# Nanobody variants against a bacterial YdhG-like domain-containing protein

Target, a YdhG-like domain-containing protein from Bacteria: MKESAYKEVQVFIEKLGNTDSVKHQIIEASRRLVFENYPNAAERMMYGGILFSLEEDFGGVFAYKNHVSFEFSIGYQFNDPEKLLEGNGKYRRHVKIRCLDEVKTKKLDFFVKQAQMDDQ

Starting nanobody, numbered sequentially along the chain: QLQLVESGGGLVQAGGSMRLSCAASRNIADNLWGWHRQAPGKQRELVAKIGGRRTRYADSVKGRFTISRDNTKNTVYLQMNSLKVEDTAVYYCAAFAGETLKTYWGQGTQVTVSS

Predicted starting complex, target first:
């Protein structure tokens, strides 16, 4: 588990850890996947969640009442053979994660690995 | 199960070109592919990756290297142009299998760029 260099993100994570252990575990696992794939990514609080960026924003993780959502800015372009991505918008897609096991069963790492790729 | 075999490495002069190939033991159309390299005394680094129709390159190789794939041959390629001595490394093919969430590695192929 990596502490955030950004104070507002760290405060959010610590508060969540005191109030909702399951969502805290999911968000920490999500952050771990992001930074394992993109060690130089930045994070900041935005829209009530954590937004991740390199040259541009590429995704974010958000705690809702009954789930955690990981959103991808250009998820419409992702290889998604099991059709796990959700979303009705033109560009954005997300996965909803309700327990820690779903980080794996909804293939979050597979999609995180695609978040920083360009059209051919 | 999934086995990756690289080929195409060797000795090449600076400014030259070389094409690496990586053949998979079975159909992997739904995987993410990558090429990594490890120079002497350095950590293994990503060179290029491809998933679906999308790619990403390390800054040091942009414009010089091209990753591509041929699903009919279960093969991924790395075309390396304008080679520099700094490109000398063992090059590894990698496949990230969505079904297992595991990364499979080839044995590596040496690329040596002489001045």
């Amino acid at each position: 588990m990596k502490e955030s260099a950004y104070k507002e993100v760290q405060v959010f994570i610590e508060k969540l850890g005191n109030t909702d252990s399951v969502k805290h575990q999911i968000i920490e696992a999500s952050r771990r996947l992001v930074f394992e794939n993109y060690p130089n990514a930045a994070e900041r609080m935005m829209y009530g969640g954590i937004l991740f960026s390199l040259e541009e924003d590429f995704g974010g993780v958000f705690a809702y009442k009954n789930h955690v959502s990981f959103e991808f800015s250009i998820g419409y372009q992702f290889n998604d053979p099991e059709k796990l991505l959700e979303g009705n918008g033109k560009y954005r897609r997300h996965v909803k994660i309700r327990c820690l096991d779903e980080v794996k069963t909804k293939k979050l790492d597979f999609f995180v690995k695609q978040a920083q790729m360009d059209d051919q | 199960q999934l086995q990756l075999v690289e080929s195409g490495g060797g000795l090449v002069q600076a400014g030259g070109s070389m094409r690496l190939s990586c053949a998979a033991s079975r159909n992997i159309a739904d995987n993410l592919w990558g090429w990594h390299r490890q120079a002497p005394g350095k950590q293994r680094e990503l060179v290029a990756k491809i998933g679906g129709r999308r790619t990403r390159y390390a800054d040091s190789v942009k414009g010089r290297f091209t990753i591509s794939r041929d699903n009919t041959k279960n093969t991924v390629y790395l075309q390396m142009n304008s080679l520099k001595v700094e490109d000398t490394a063992v090059y590894y093919c990698a496949a990230f299998a969505g079904e297992t969430l595991k990364t499979y590695w080839g044995q590596g192929t040496q690329v040596t760029v002489s001045s």

Every structure and effect described here was computed, and none comes from a binding measurement.

## The CDR1 and CDR2 contacts

Asp30Asn, in the binder's CDR1, scored about level with the starting design, which remained the current lead. Asp30 had rested against target Pro81. The similarly sized asparagine kept that contact, reached target Phe110 and hydrogen-bonded to target Glu82. The added contacts brought no net gain, and the negative charge appeared dispensable.

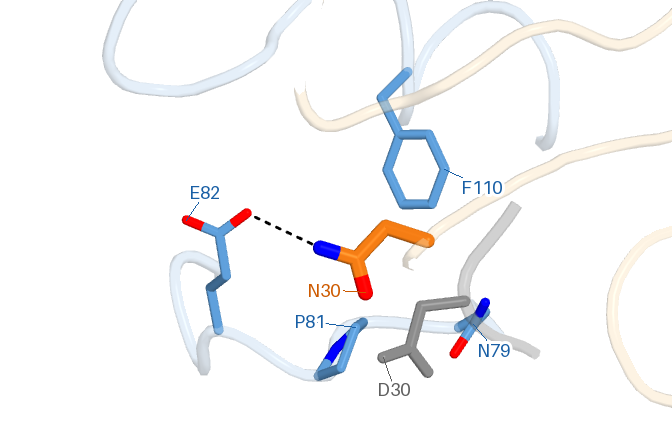
Asp30Asn, with the old side chain in gray, the new one in orange, and target Asn79, Pro81, Glu82 and Phe110 in blue. The close-ups each come from a single predicted structure, whose polar contacts are dashed; the text goes by what most predictions agree on, which may be fewer bonds.

Gly52Thr with Thr55Asp, both in CDR2, was computed to be highly unfavorable. No reliable complex emerged. In the current lead, Gly52 grazed target Asn79, while Thr55 paired its backbone with target Asp118 and lay against target Gln120. Threonine may have been too bulky for the glycine site, or the new aspartate may have repelled target Asp118.

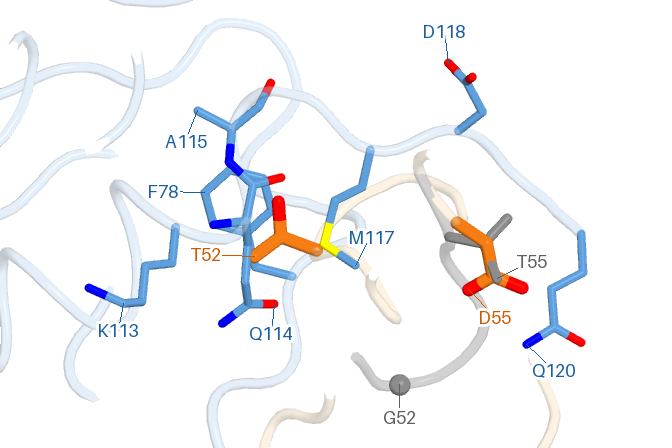
Gly52Thr and Thr55Asp, laid onto the earlier pose, with target Phe78, Gln114, Asp118 and Gln120.

The CDR1 variant Leu32Phe was predicted to bind far more weakly. Leu32 had fitted against Phe110, Lys113 and Gln114 on a target helix, and with phenylalanine the binder could not be placed convincingly. Both side chains are hydrophobic, so the size and rigidity of the ring were the likelier problem.

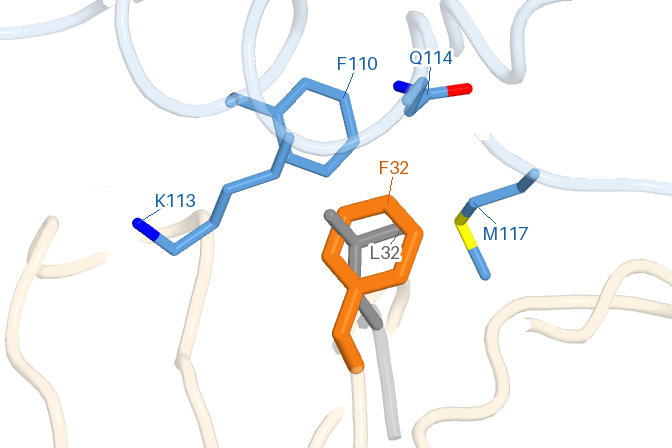
Leu32Phe with target Phe110, Lys113, Gln114 and Met117.

For Arg56Phe in CDR2, the predicted effect was neutral, and arginine was kept. The ring preserved the contacts with target Gln116 and Met117 but gave up the hydrogen bond to Gln116. This suggested that nonpolar contact could serve about as well here.

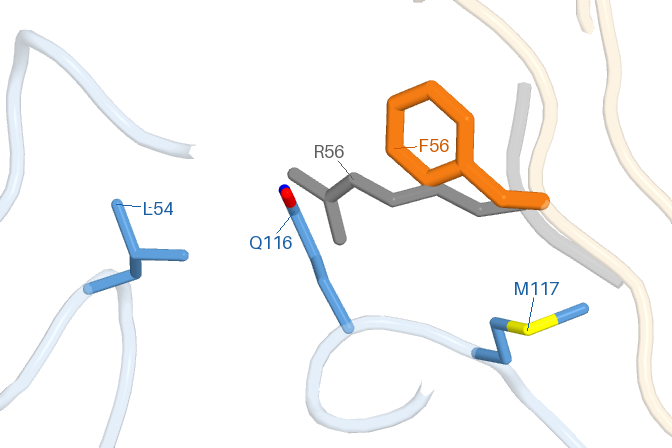
Arg56Phe with target Leu54, Gln116 and Met117.

## The target's Phe110 helix and neighboring loops

Phe96Ile, in CDR3, scored far below the current lead. The binder's ring had lain across Asp109, Phe110 and Lys113 of the target helix, whereas the variant had no dependable binding mode. A smaller, beta-branched side chain probably could not cover the same surface.

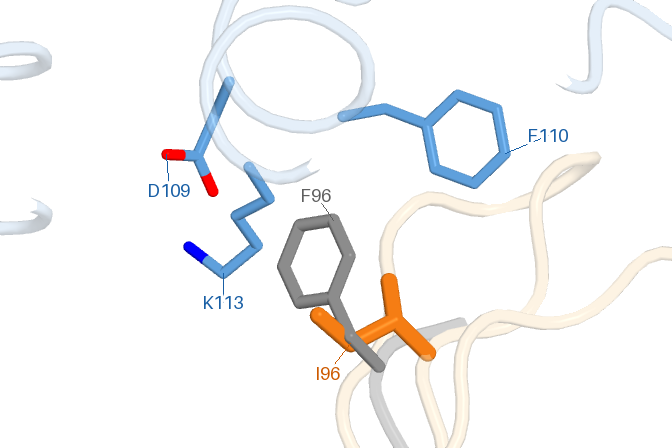
Phe96Ile with target Asp109, Phe110 and Lys113.

A variant combining Asp30Ile in CDR1 and Lys49Phe in CDR2 was expected to be a much weaker binder. Asp30 had touched target Pro81, and Lys49 had run alongside target Met117 while hydrogen-bonding to the backbone of target Lys113. Phenylalanine cannot supply that side-chain bond, and isoleucine removed the polarity at position 30. With no trustworthy pose, either remained a possible cause.

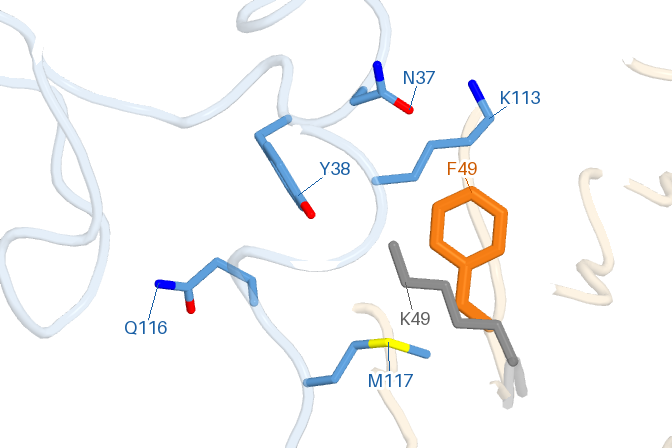
Lys49Phe with target Tyr38, Lys113, Gln116 and Met117.

Leu101Tyr in CDR3 was computed to be unfavorable. Leucine had leaned on target Lys104 and Lys107, whose long aliphatic stems suit a nonpolar partner. Tyrosine kept target Lys107 but left Lys104 for Glu82 and Phe110. Elsewhere, binder Phe96 lost target Asp109, and binder Arg54 traded a hydrogen bond to the target's Met117 backbone for one to Gln114. The larger ring may have nudged the whole interface.

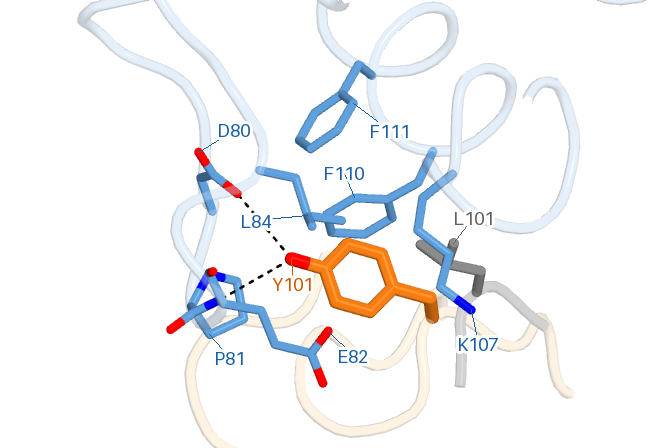
Leu101Tyr, with the old binder laid onto the new pose, near target Pro81, Glu82, Lys107 and Phe110.

With Asp30Ala in CDR1, the predicted effect was strongly negative. The aspartate that had met target Pro81 was cut back to a methyl group, and no credible complex was found. Since asparagine had been tolerated, the position seemed to need a small polar group, although the Pro81 contact alone did not explain so large a loss.

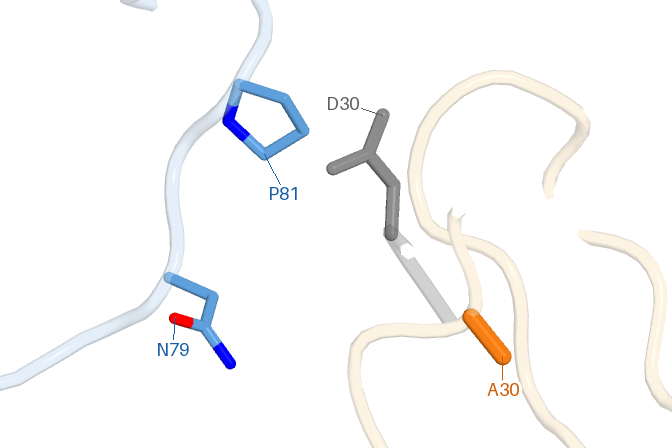
Asp30Ala with target Asn79 and Pro81.

Leu32Gln, Arg54Val and Phe96Lys, one in each CDR, together scored far below the current lead. The binder's placement became uncertain. Arg54 had stretched along target Gln77, Phe78, Met117 and Asp118, hydrogen-bonding to Gln77 and to the backbone of Gln114 and Met117. Valine has neither that reach nor those donors. The other mutations put polar groups where hydrophobic ones had covered target Phe110, so any of them could have contributed.

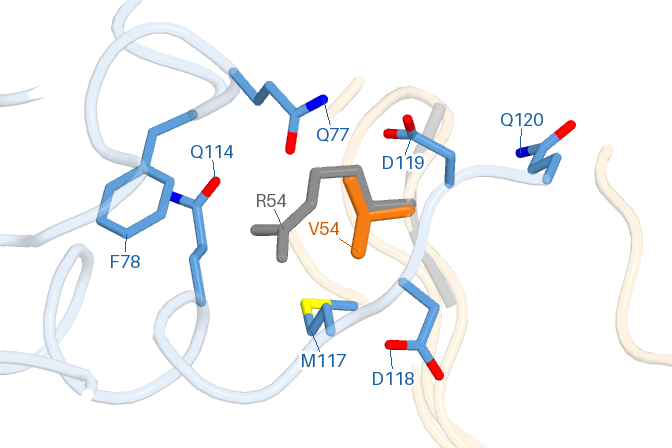
Arg54Val, laid onto the earlier pose, with target Gln77, Phe78, Gln114 and Met117.

Pairing Arg54Ser in CDR2 with Phe96Leu in CDR3 gave a variant predicted to bind much more weakly. It too lacked a well-defined pose. Serine was presumably too short to bridge target Gln77 and Met117 as arginine had, while leucine offered the target helix less surface than phenylalanine. This variant did not separate the two effects.

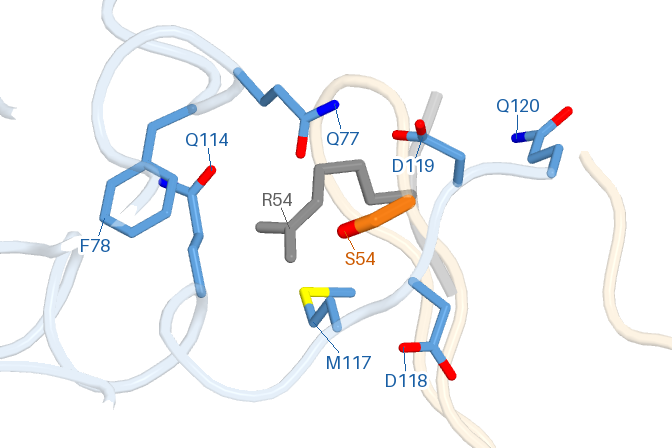
Arg54Ser, laid onto the earlier pose, with target Gln77, Phe78, Met117 and Asp118.

Asn31Lys in CDR1, with Lys49Glu and Thr55Leu in CDR2, was computed to be very unfavorable. No reliable model showed the new contacts. Asn31 had only skimmed target Asn79, and Thr55 had bonded to target Asp118 through its backbone, as leucine could in principle. Glutamate cannot replace lysine as a donor to the backbone of target Lys113, which made the charge reversal a plausible but unproven cause.

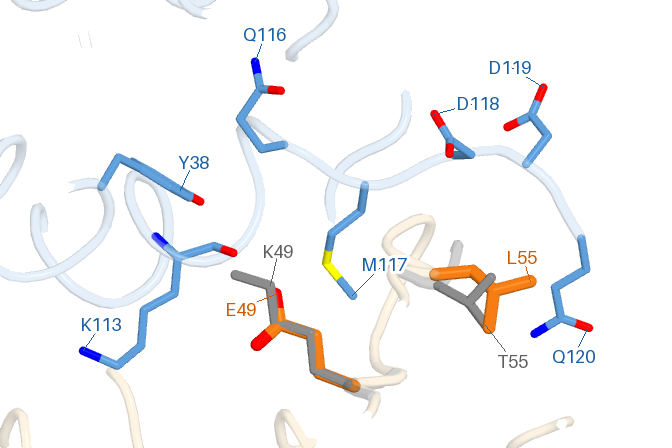
Lys49Glu and Thr55Leu, laid onto the earlier pose, with target Lys113, Met117, Asp118 and Gln120.

## Around target Lys107 and Gln114

The CDR3 variant Gly98Val was predicted to bind far more tightly, and it became the current lead. Glycine had offered only a backbone hydrogen bond to target Lys107. Valine kept that bond and set its side chain against target Pro81, Lys107 and Phe110, while binder Asp30 gained a backbone hydrogen bond to target Asn79. Valine probably filled a vacant hydrophobic patch, and it may also have stiffened the loop.

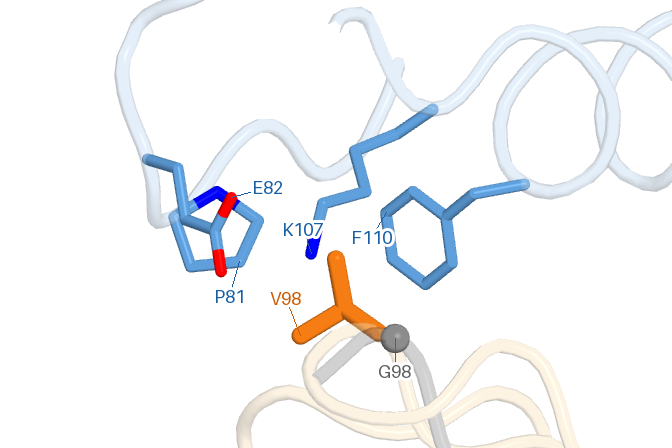
Gly98Val with target Pro81, Glu82, Lys107 and Phe110.

For Lys49Asp and Arg54Gln in CDR2, with Glu99Lys in CDR3, the predicted effect was strongly negative. The binder shifted, and none of the new side chains held a steady target contact. The bonds from Lys49 and Arg54 to the target backbone disappeared, as did neighboring CDR2 contacts with target Gln116 and Gln120. Glu99 had merely brushed target Glu82 and Lys107, so losing the long, basic CDR2 residues seemed the likelier explanation.

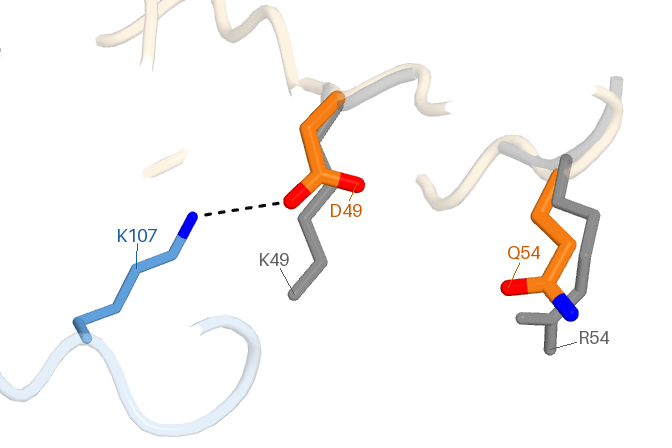
Arg54Gln and Lys49Asp, with the old binder laid onto the new pose and target Lys107 drawn.

Asn31Asp in CDR1 and Gly51Val in CDR2 together scored above the current lead, and both were carried forward. Position 31 went from a glancing contact with target Asn79 to no stable contact. Gly51 had scarcely reached target Met117, but valine nestled against target Asn79, Phe110 and Gln114, taking over the latter two from binder Leu32. Target Asp118 gained a salt bridge with binder Arg56 and a backbone hydrogen bond with binder Tyr57, while binder Arg53 lost its backbone pairing with target Gln120. The contacts pointed to valine filling a gap, though neither mutation was tested alone.

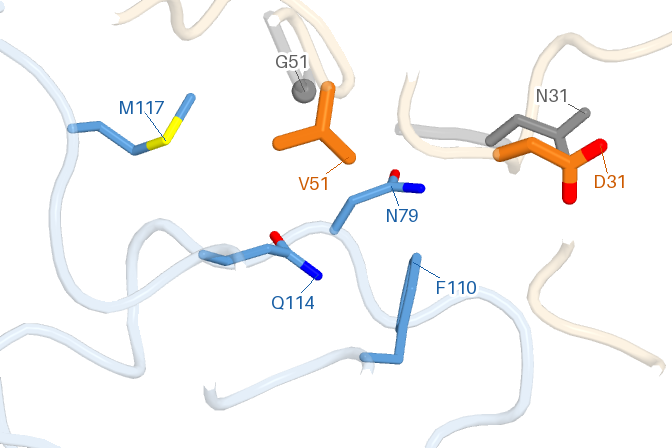
Gly51Val and Asn31Asp with target Asn79, Phe110, Gln114 and Met117.

Arg54Lys in CDR2, plus Val98Ile and Leu101Ile in CDR3, was expected to give a weaker binder. Lys54 hydrogen-bonded to target Gln77 and formed a salt bridge with target Asp119, but lacked arginine's contact with target Phe78 and its bond to the Gln114 backbone. Ile98 added target Pro81 and Glu82 to valine's contacts in the current lead, and Ile101 kept leucine's partners. Binder Asp30 and Tyr57 lost their backbone bonds, although CDR2 regained contact with target Gln120. Arginine's flat guanidinium group may have been missed, but the isoleucines could not be excluded.

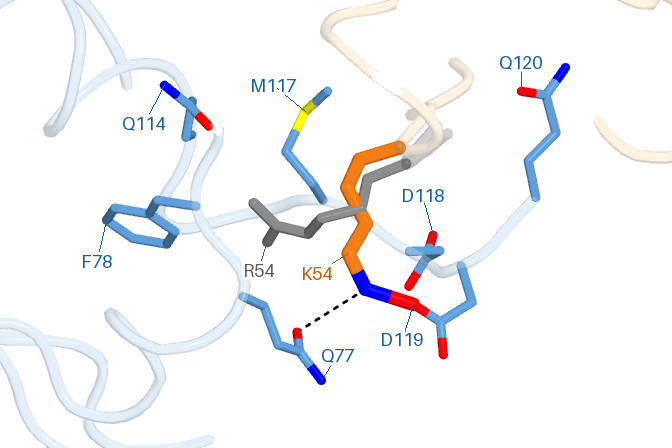
Arg54Lys with target Gln77, Phe78, Gln114 and Asp119.

## The target's Asp118 segment and adjoining helix

Arg56His and Tyr57Asn in CDR2, with Leu101Trp in CDR3, were computed to be highly unfavorable. Histidine replaced the salt bridge to target Asp118 with a hydrogen bond and lost target Gln116, while Asn57 retained the backbone bond to Asp118. Tryptophan spread beyond target Lys104 and Lys107 onto Leu108 and Asp109, and binder Glu99 lost its backbone bond to Lys107. As with tyrosine, a bulky ring at position 101 may have disturbed CDR3, though the CDR2 mutations could have shared the cost.

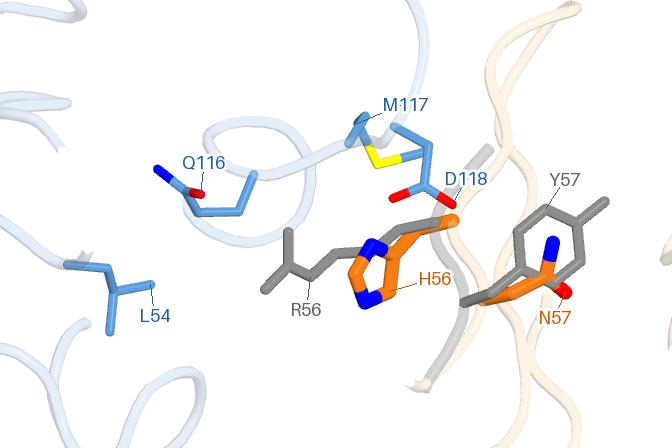
Arg56His and Tyr57Asn with target Leu54, Gln116, Met117 and Asp118.

The variant with Asp30Asn in CDR1 and Phe96Leu in CDR3 was predicted to bind more weakly. Asn30 stayed on target Pro81 but lost the backbone bond to target Asn79. Leu96 still touched target Phe110 and Lys113 but fell short of Asp109, and binder Leu32 regained target Phe110. Asp30Asn had been neutral in the starting design, which suggested that the missing ring mattered more, although the background had since changed.

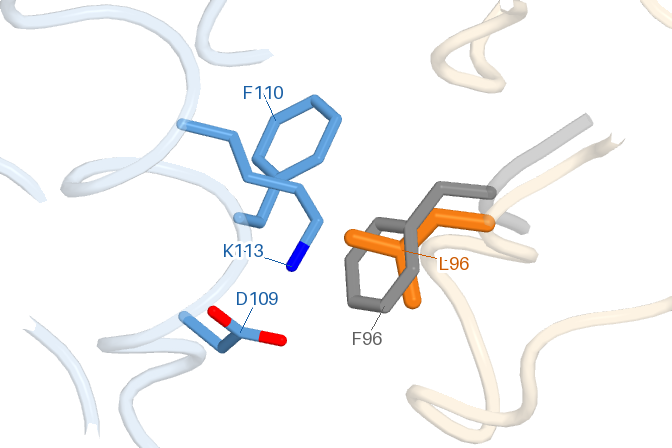
Phe96Leu with target Asp109, Phe110 and Lys113.

For Trp33Met in CDR1, with Arg53Gly and Arg56Leu in CDR2, the predicted effect was positive, and this variant became the current lead. Position 33 had no steady target contact before or after, and position 53 gave up only a faint one with target Gln120. Leu56 stayed against target Met117 and Asp118 without the salt bridge or the Gln116 contact. Binder Val51 gained target Met117, while binder Lys49 lost a hydrogen bond to target Tyr38. These contacts did not readily explain the improvement.

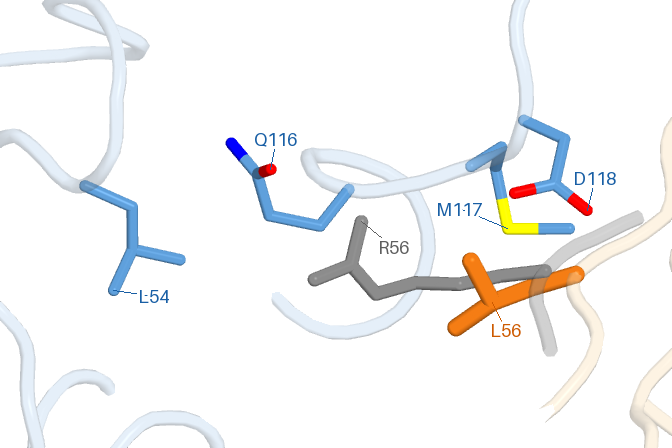
Arg56Leu with target Leu54, Gln116, Met117 and Asp118.

The CDR2 reversion Leu56Arg scored about the same as the current lead, so leucine stayed. Arginine recovered the contact with target Gln116 and the salt bridge to target Asp118 without a net benefit, perhaps because pairing the charges only repaid the cost of shedding their water. By inference, the preceding gain came from Trp33Met, Arg53Gly or both.

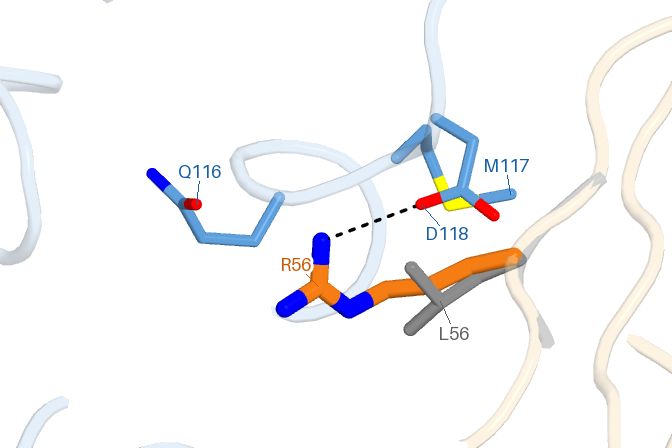
Leu56Arg with target Gln116, Met117 and Asp118.

## The interface as a whole

The best design carried Asn31Asp, Trp33Met, Gly51Val, Arg53Gly, Arg56Leu and Gly98Val. It was predicted to bind far more tightly than the starting nanobody, and its interface was modelled with confidence.

Its sequence: QLQLVESGGGLVQAGGSMRLSCAASRNIADDLMGWHRQAPGKQRELVAKIVGGRTLYADSVKGRFTISRDNTKNTVYLQMNSLKVEDTAVYYCAAFAVETLKTYWGQGTQVTVSS

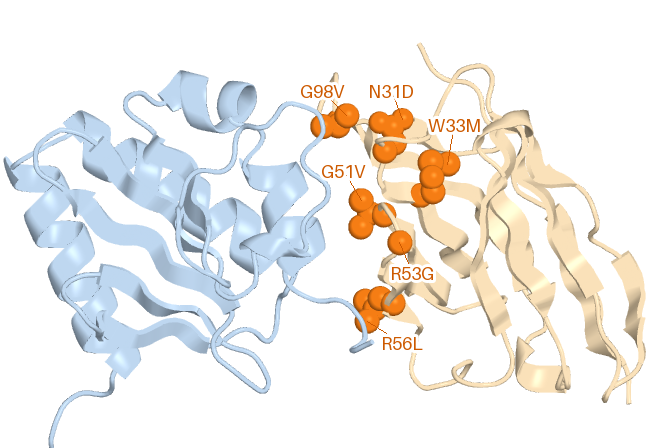
The whole final complex, with the target in pale blue, the binder in pale orange, and side chains that differ from the start as orange spheres.

The predictions favored well-fitted hydrophobic side chains around the target's Phe110 helix. Valine at binder position 98 gave the clearest gain, and valine at 51 was supported as part of a pair. Phenylalanine at 96 and leucine at 32 covered the helix, while leucine at 101 suited the stems of target Lys104 and Lys107.

In CDR2, they favored keeping Lys49 and Arg54, long donors that reached the target backbone at Lys113 and Gln114. Binder Thr55 and Tyr57 held target Asp118 through backbone hydrogen bonds, joined by a salt bridge from framework Lys62 that was never tested. Binder position 56 accepted arginine, phenylalanine or leucine against target Met117, and position 30 did best with aspartate or, in the starting background, asparagine.

The predictions disfavored aromatic rings at binder positions 32 and 101, isoleucine at 96 and alanine at 30. Every combination that replaced binder Lys49, Arg54, Thr55 or Phe96 also fared worse, so the computed results supported preserving those residues while filling nearby gaps with compact nonpolar side chains.